User: The target is a YwqK family antitoxin from Myxococcia, possibly one domain of it: MARWLSLLALAALIGCDKDCPPGTTLFKGRDKLVGRHVEVCARNGSIGRHGLYKEFYDSAGKHLARKGEYKEDQPFGLFVTYDAKGKVDAVECFDATGKRVWKDGKAKDETAGGRACL
The starting binder is a nanobody, numbered sequentially along its chain: EVQLVESGGGLVQTGGSLRLSCTASGSTISTYAMGWYRQVPGTQYELVAGISTDGSTNYEDSVKGRFTISRDNAKNTLYLQMNSLKPEDTGMYYCAGLSSERGELSWGQGTQVTVSS

Folding the sequences together gives this model.
């Protein structure tokens, strides 16, 4: 089973991509419920997902399939789905309660044309 | 690696009770954050109950007061006591574990819970 511990410096300096927030840790591995390799942040000592979520087509974590963010184990904000060539395929918006409030299944970019997600 | 095996699912009438067990082997769960997830067919998986490494617990709002998560480290076993069951509780229940020290997540194979009217 491929396991990868990454304690990357959490990147206030990177600005565009979120790393795991303070008080959380990045976990990597195959998520049996999703059926793919994932990289997910969870609060230290807790099973609750909180922060960055990435899901990959491949076990080595090179071909992104989906990314988004969890807040207290609920999806929050924009989730972006990519096709196998790395192009944006869909964007979903989740509200603060984890409910999907819209989906653009023909999205051309990661913001769905700047559509507000609240 | 840790292996998780669930048991205790079954068919029960509304208002009934079940106790799910998740027995771990290959590693001790005392250093794991553990939880129970469920999936109703056609829906996404949801965290039903979690227990942190320090023993603190959290529950999905719909099960609060009816379900109790607990852990027996001596038996290397996680439990979910489910009382006052409703048809909406029907689903496949999975035990999950997360080791902060190793960056690993693990899942059981699931146990079916069916609550009849």
Where do they meet?

Advisor: On a patch of target strands and loops. The binder's A33 and T53 meet the target loop G45 to I47, its L98 lies against target F27 and I47, and its framework covers target D31 to L33 and D73. All structures and outcomes here are computed, without experimental confirmation. Each variant is compared with the incumbent, the best design so far.

User: In the binder's CDR3, E104 grazes target F27, and L105 grazes target R30, V38 and V40. What is your best estimate of how E104P/L105K affects binding?

Advisor: It weakens it, by this estimate. No reliable pose emerges. Proline may strain the loop, or lysine may dislike the valines, but the effects cannot be separated.

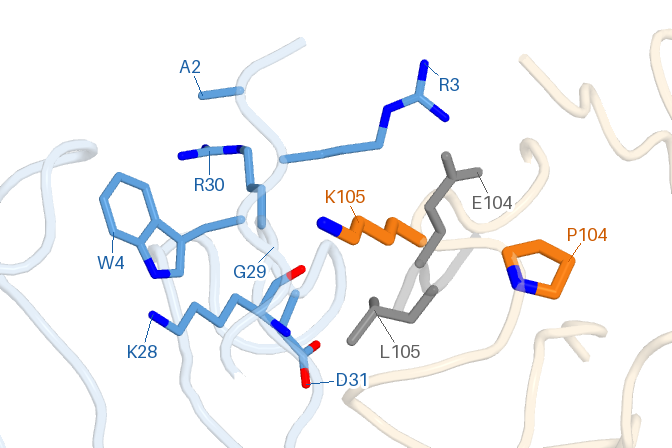
E104P/L105K on the earlier pose near target K28 to D31, with old side chains gray, new ones orange and target residues blue. These views use one predicted model apiece and draw its polar contacts as dashes; the text counts only contacts that most of the models share.

User: Binder G50, in CDR2, only brushes target I47. Is G50V/L105I likely to strengthen binding?

Advisor: No, it is probably neutral. V50 rests against target I47 and I105 against target F27, while binder L47 loses target D73. Gains and loss may cancel, and the starting design stays the incumbent.

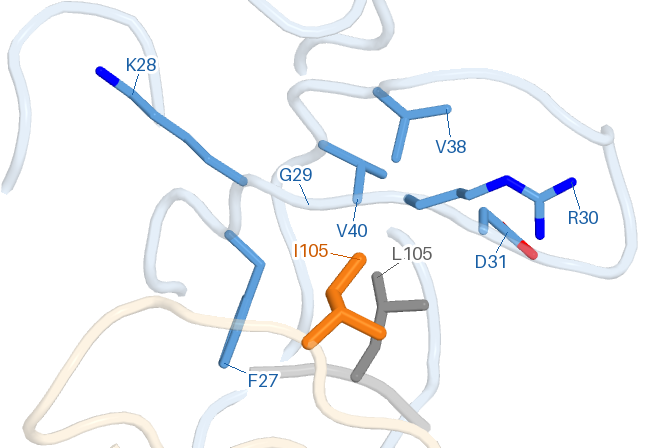
L105I near target F27, R30, V38 and V40.

User: Binder L98, in CDR3, touches target F27 and I47. Does L98K/L105V reduce affinity?

Advisor: No, it raises predicted affinity, and both mutations carry forward. K98 keeps those contacts, adds target A42 and hydrogen-bonds to the backbone of target I47, while V105 has no stable partner. Binder Y45 gains target R49, and binder W107 loses target D31. Lysine plausibly suits this spot by offering a greasy stem with a polar tip, though either mutation could be responsible.

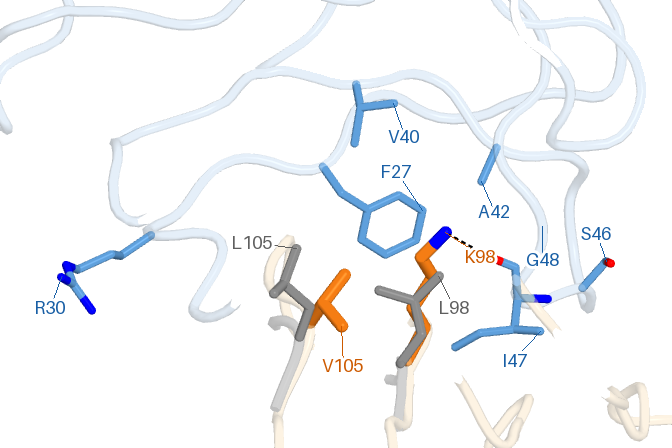
L98K/L105V near target F27, A42 and I47.

User: Binder A33, in CDR1, sits against target S46 and I47, and binder S99 skims target F27. Would you estimate that A33L/S99G strengthens, weakens or preserves binding?

Advisor: Weakens, by this estimate, and the placement becomes uncertain. Leucine may crowd the target loop, or glycine may loosen CDR3.

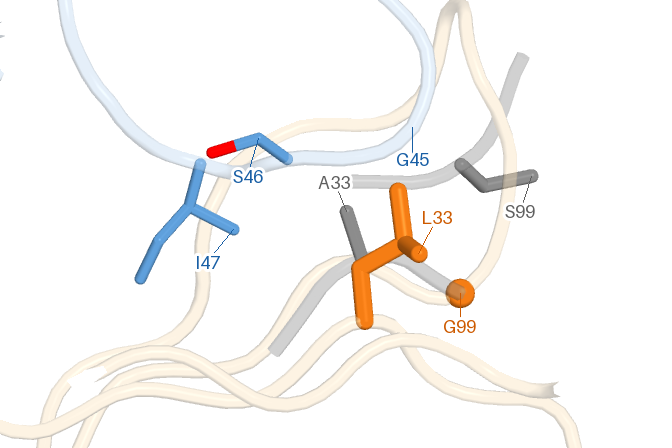
A33L/S99G near target G45, S46 and I47.

User: Binder K98 bonds to the backbone of target I47, and binder G103 makes a backbone hydrogen bond with target K28. Is K98F/G103P likely to strengthen binding?

Advisor: No, it probably weakens it, and no dependable pose results. Phenylalanine cannot replace lysine's hydrogen bond and proline constrains the backbone, so either might be the cause.

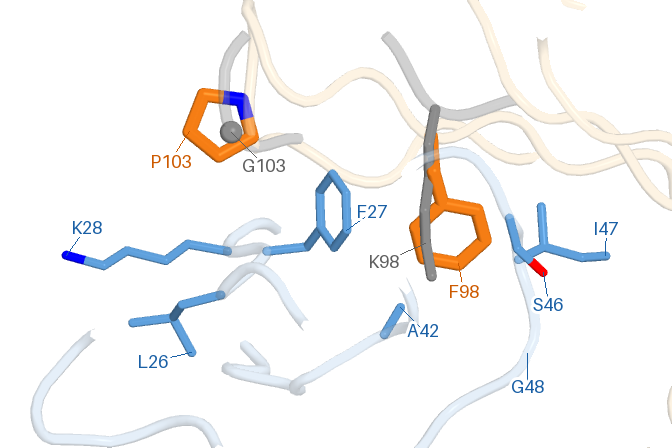
K98F/G103P near target F27, K28 and I47.

User: Take binder A33 again, against target S46 and I47. Does A33Y reduce affinity?

Advisor: Yes, predicted affinity falls sharply, with no convincing pose. Together with the leucine variant, this suggests little room beside that target loop.

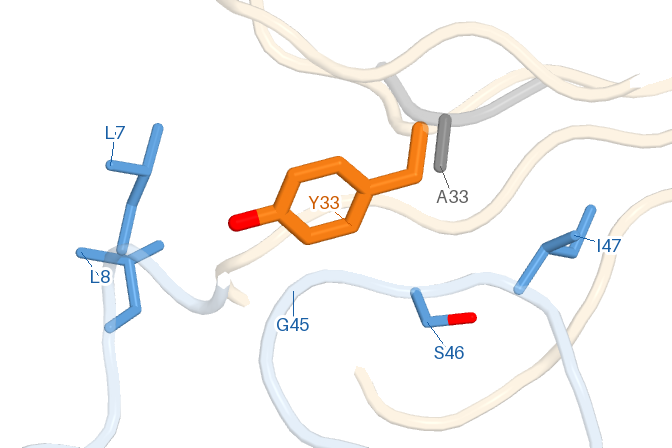
A33Y near target G45, S46 and I47.

User: Binder G50 brushes target I47, and binder G103 bonds to the backbone of target K28. What is your estimate for G50N/G103P?

Advisor: Binding strengthens greatly, by this estimate, and this becomes the incumbent. N50 touches target I47 and hydrogen-bonds to target D73, while P103 trades the backbone bond for contact with target T25 and F27. Binder Y37 also bonds to D73, and binder Q44 reaches target R66. Binder K98 leaves target F27 and now bonds to the backbone of target R43 and S46. Binder Y45 loses a bond to target D31, and binder L47 leaves target I47.

An amide donor suits aspartate, and proline's ring suits an aromatic neighbour, but neither mutation earns sole credit. Proline is evidently tolerable here, which casts suspicion on K98F in the earlier pair.

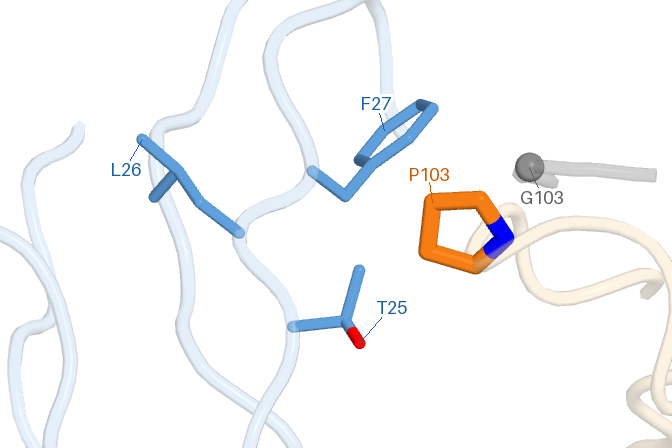
G103P near target T25, L26 and F27, with the old binder laid onto the new pose.

User: Binder K98 holds the backbone of target R43 and S46, and both it and binder V105 touch target I47. Is K98M/V105L likely to strengthen binding?

Advisor: No, it probably weakens it greatly. Both new residues touch target I47, and M98 reaches target F27, but lysine's hydrogen bonds vanish, as does the bond from binder Y37 to target D73. Extra nonpolar contact seems a poor substitute, though L105 may share the blame.

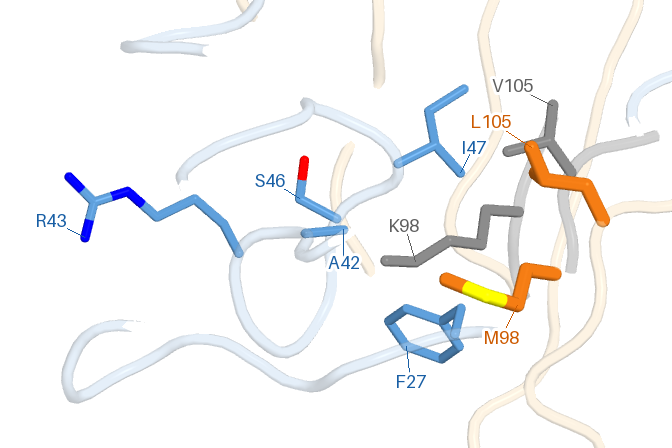
K98M/V105L near target F27, R43, S46 and I47.

User: Binder G35, in CDR1, lightly touches target I47, and binder E104 leans on target F27. Does G35E/E104Q reduce affinity?

Advisor: Yes, steeply in the prediction, leaving no trustworthy pose. Glutamine is a mild change, so a charged glutamate crowded beside I47 is the likelier culprit, although that remains an inference.

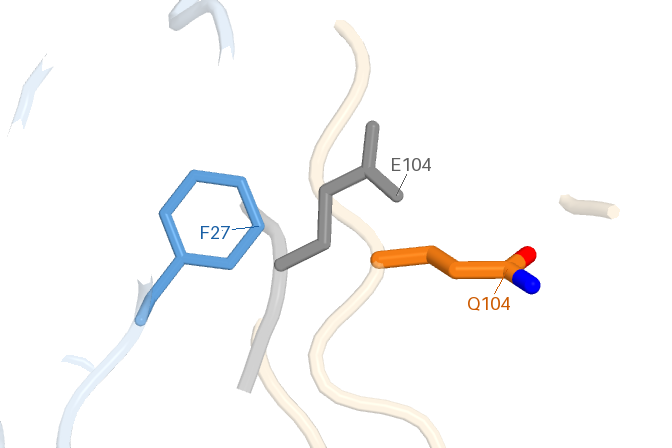
E104Q on the earlier pose near target F27.

User: Binder R102, in CDR3, has no lasting contact with the target. Would you estimate that R102S strengthens, weakens or preserves binding?

Advisor: Strengthens, by this estimate, so S102 joins the incumbent. Serine has no lasting contact either, so the contacts do not explain the gain.

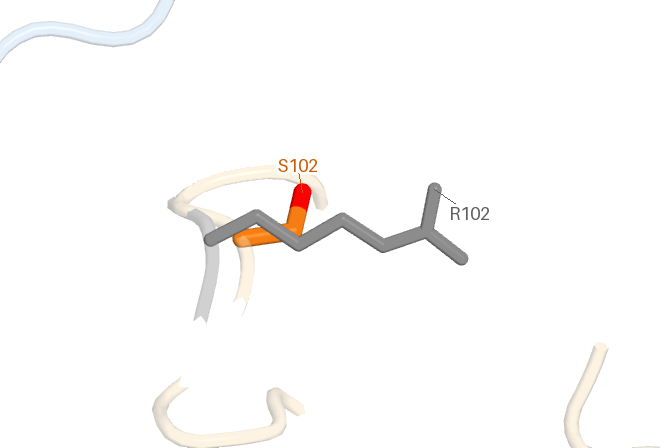
R102S, with no target residue close enough to draw.

User: Binder N50 bonds to target D73 and binder K98 to the target backbone, and both touch target I47. Is N50F/K98Y likely to strengthen binding?

Advisor: No, it probably weakens it severely, and the binder finds no clear placement. Bulky rings replace both hydrogen-bonding side chains and may fit poorly around I47.

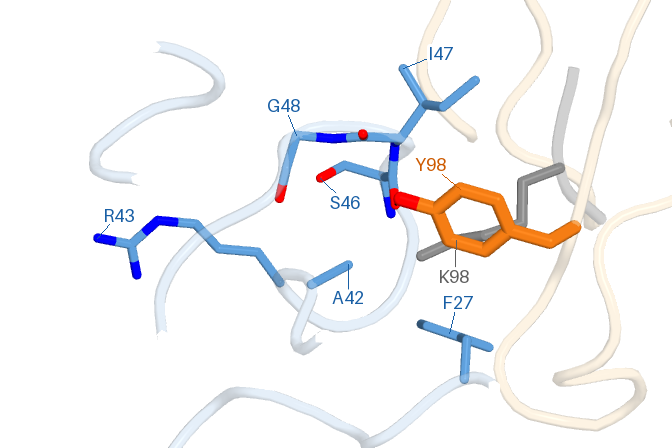
K98Y near target R43, S46 and I47.

User: Binder G35 grazes target I47. Binder T53, in CDR2, hugs target G45, bonding to its backbone through both main chain and side chain. Does G35Y/T53A reduce affinity?

Advisor: Yes, the predicted drop is large, and the pose is unresolved. Tyrosine may not fit where glycine sits, and alanine lacks threonine's hydroxyl. Either could suffice.

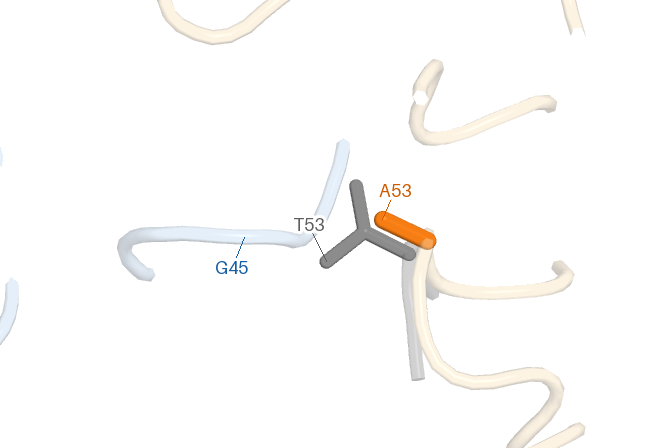
T53A on the earlier pose near target G45.

User: Binder K98 bonds to target R43 and S46 and lies along target I47. What is your estimate for K98I alone?

Advisor: Binding weakens greatly, by this estimate, with no reliable pose. This isolates position 98, and suggests that nonpolar contact cannot replace an amine reaching the target's backbone carbonyls.

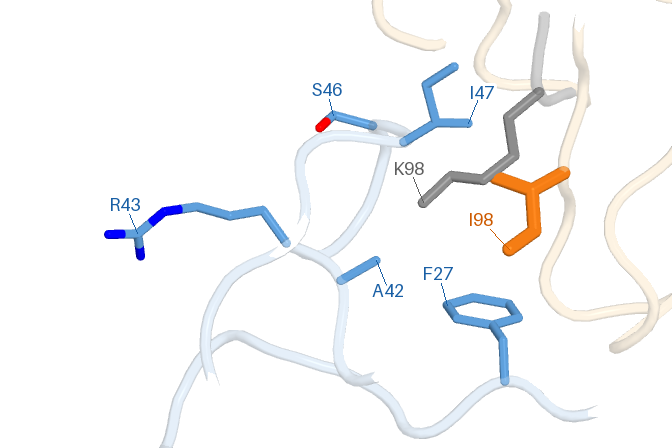
K98I near target R43, S46 and I47.

User: Binder S52, in CDR2, rests against target S46. Is S52L likely to strengthen binding?

Advisor: No, it probably weakens it a great deal. L52 still touches S46, and binder Y45 regains its bond to target D31. However, binder A33 and N50 lose target I47, and binder Q44 loses target R66. The larger side chain may wedge the partners apart.

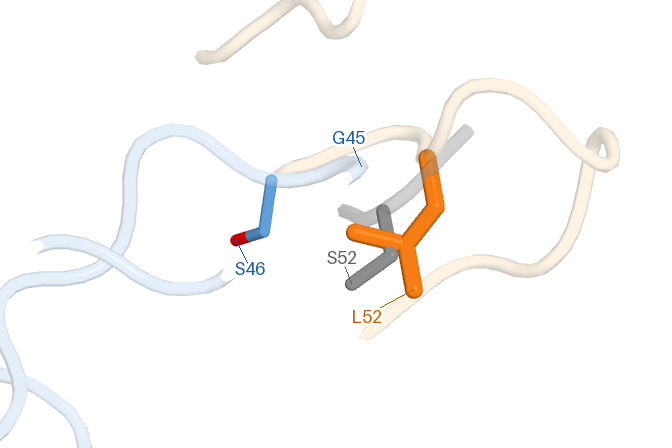
S52L near target G45 and S46.

User: Does K98P, at the binder lysine that bonds to target R43 and S46, reduce affinity?

Advisor: Yes, predicted affinity drops heavily, and no credible pose remains. Proline cannot make those bonds and may also distort the base of CDR3.

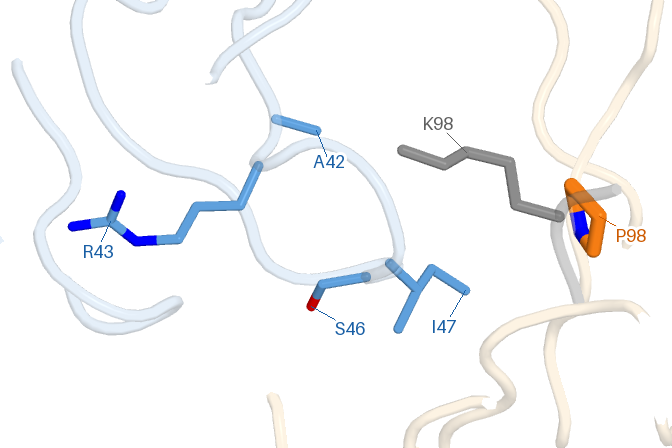
K98P on the earlier pose near target R43, S46 and I47.

User: With binder K98 on that same target backbone and binder E104 against target F27, would you estimate that K98G/E104Y strengthens, weakens or preserves binding?

Advisor: Weakens it greatly, by this estimate, again without a settled pose. Losing lysine fits the other results at 98, so little can be concluded about Y104.

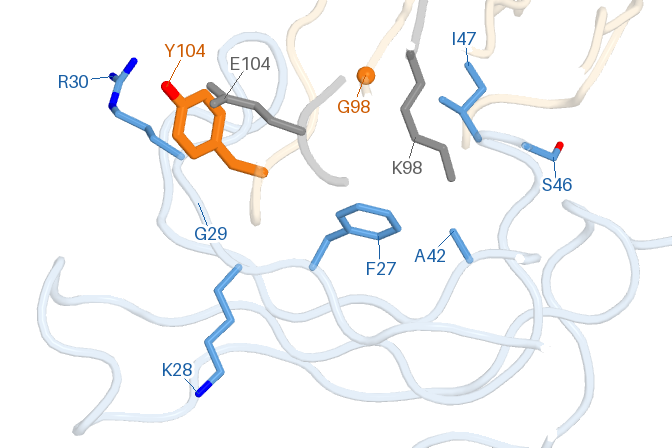
K98G/E104Y near target F27, S46 and I47.

User: Which design comes out best overall?

Advisor: The one carrying G50N/L98K/R102S/G103P/L105V, which is predicted to bind far better than the start and has a confidently modelled interface: EVQLVESGGGLVQTGGSLRLSCTASGSTISTYAMGWYRQVPGTQYELVANISTDGSTNYEDSVKGRFTISRDNAKNTLYLQMNSLKPEDTGMYYCAGKSSESPEVSWGQGTQVTVSS

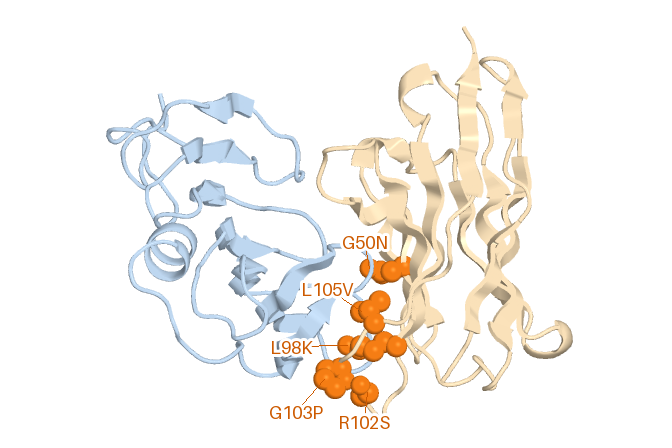
The final complex, with the target pale blue, the binder pale orange and the side chains that differ from the start as orange spheres.

User: What does this target want from a binder?

Advisor: The predictions favor a close fit around the target loop R43 to I47, secured by hydrogen bonds. The best-supported requirement is lysine at binder 98, reaching the backbone of target R43 and S46. Binder T53 holds target G45, while binder A33 and S52 do best staying small.

Target D73 takes hydrogen bonds from binder N50 and Y37. Target F27 meets binder P103 and E104, and target I47 meets binder V105, though these positions change only in pairs, so their individual worth is less certain. The binder's framework Y45, Y94 and W107 cover target L33 with aromatic rings, and serine is favored over arginine at binder 102 for reasons that remain unclear.

The predictions argue against bulk at binder 33 or 52, and against trading K98 for a nonpolar residue. More tentatively, they disfavor large or charged replacements for binder G35 and an aromatic ring at binder 50.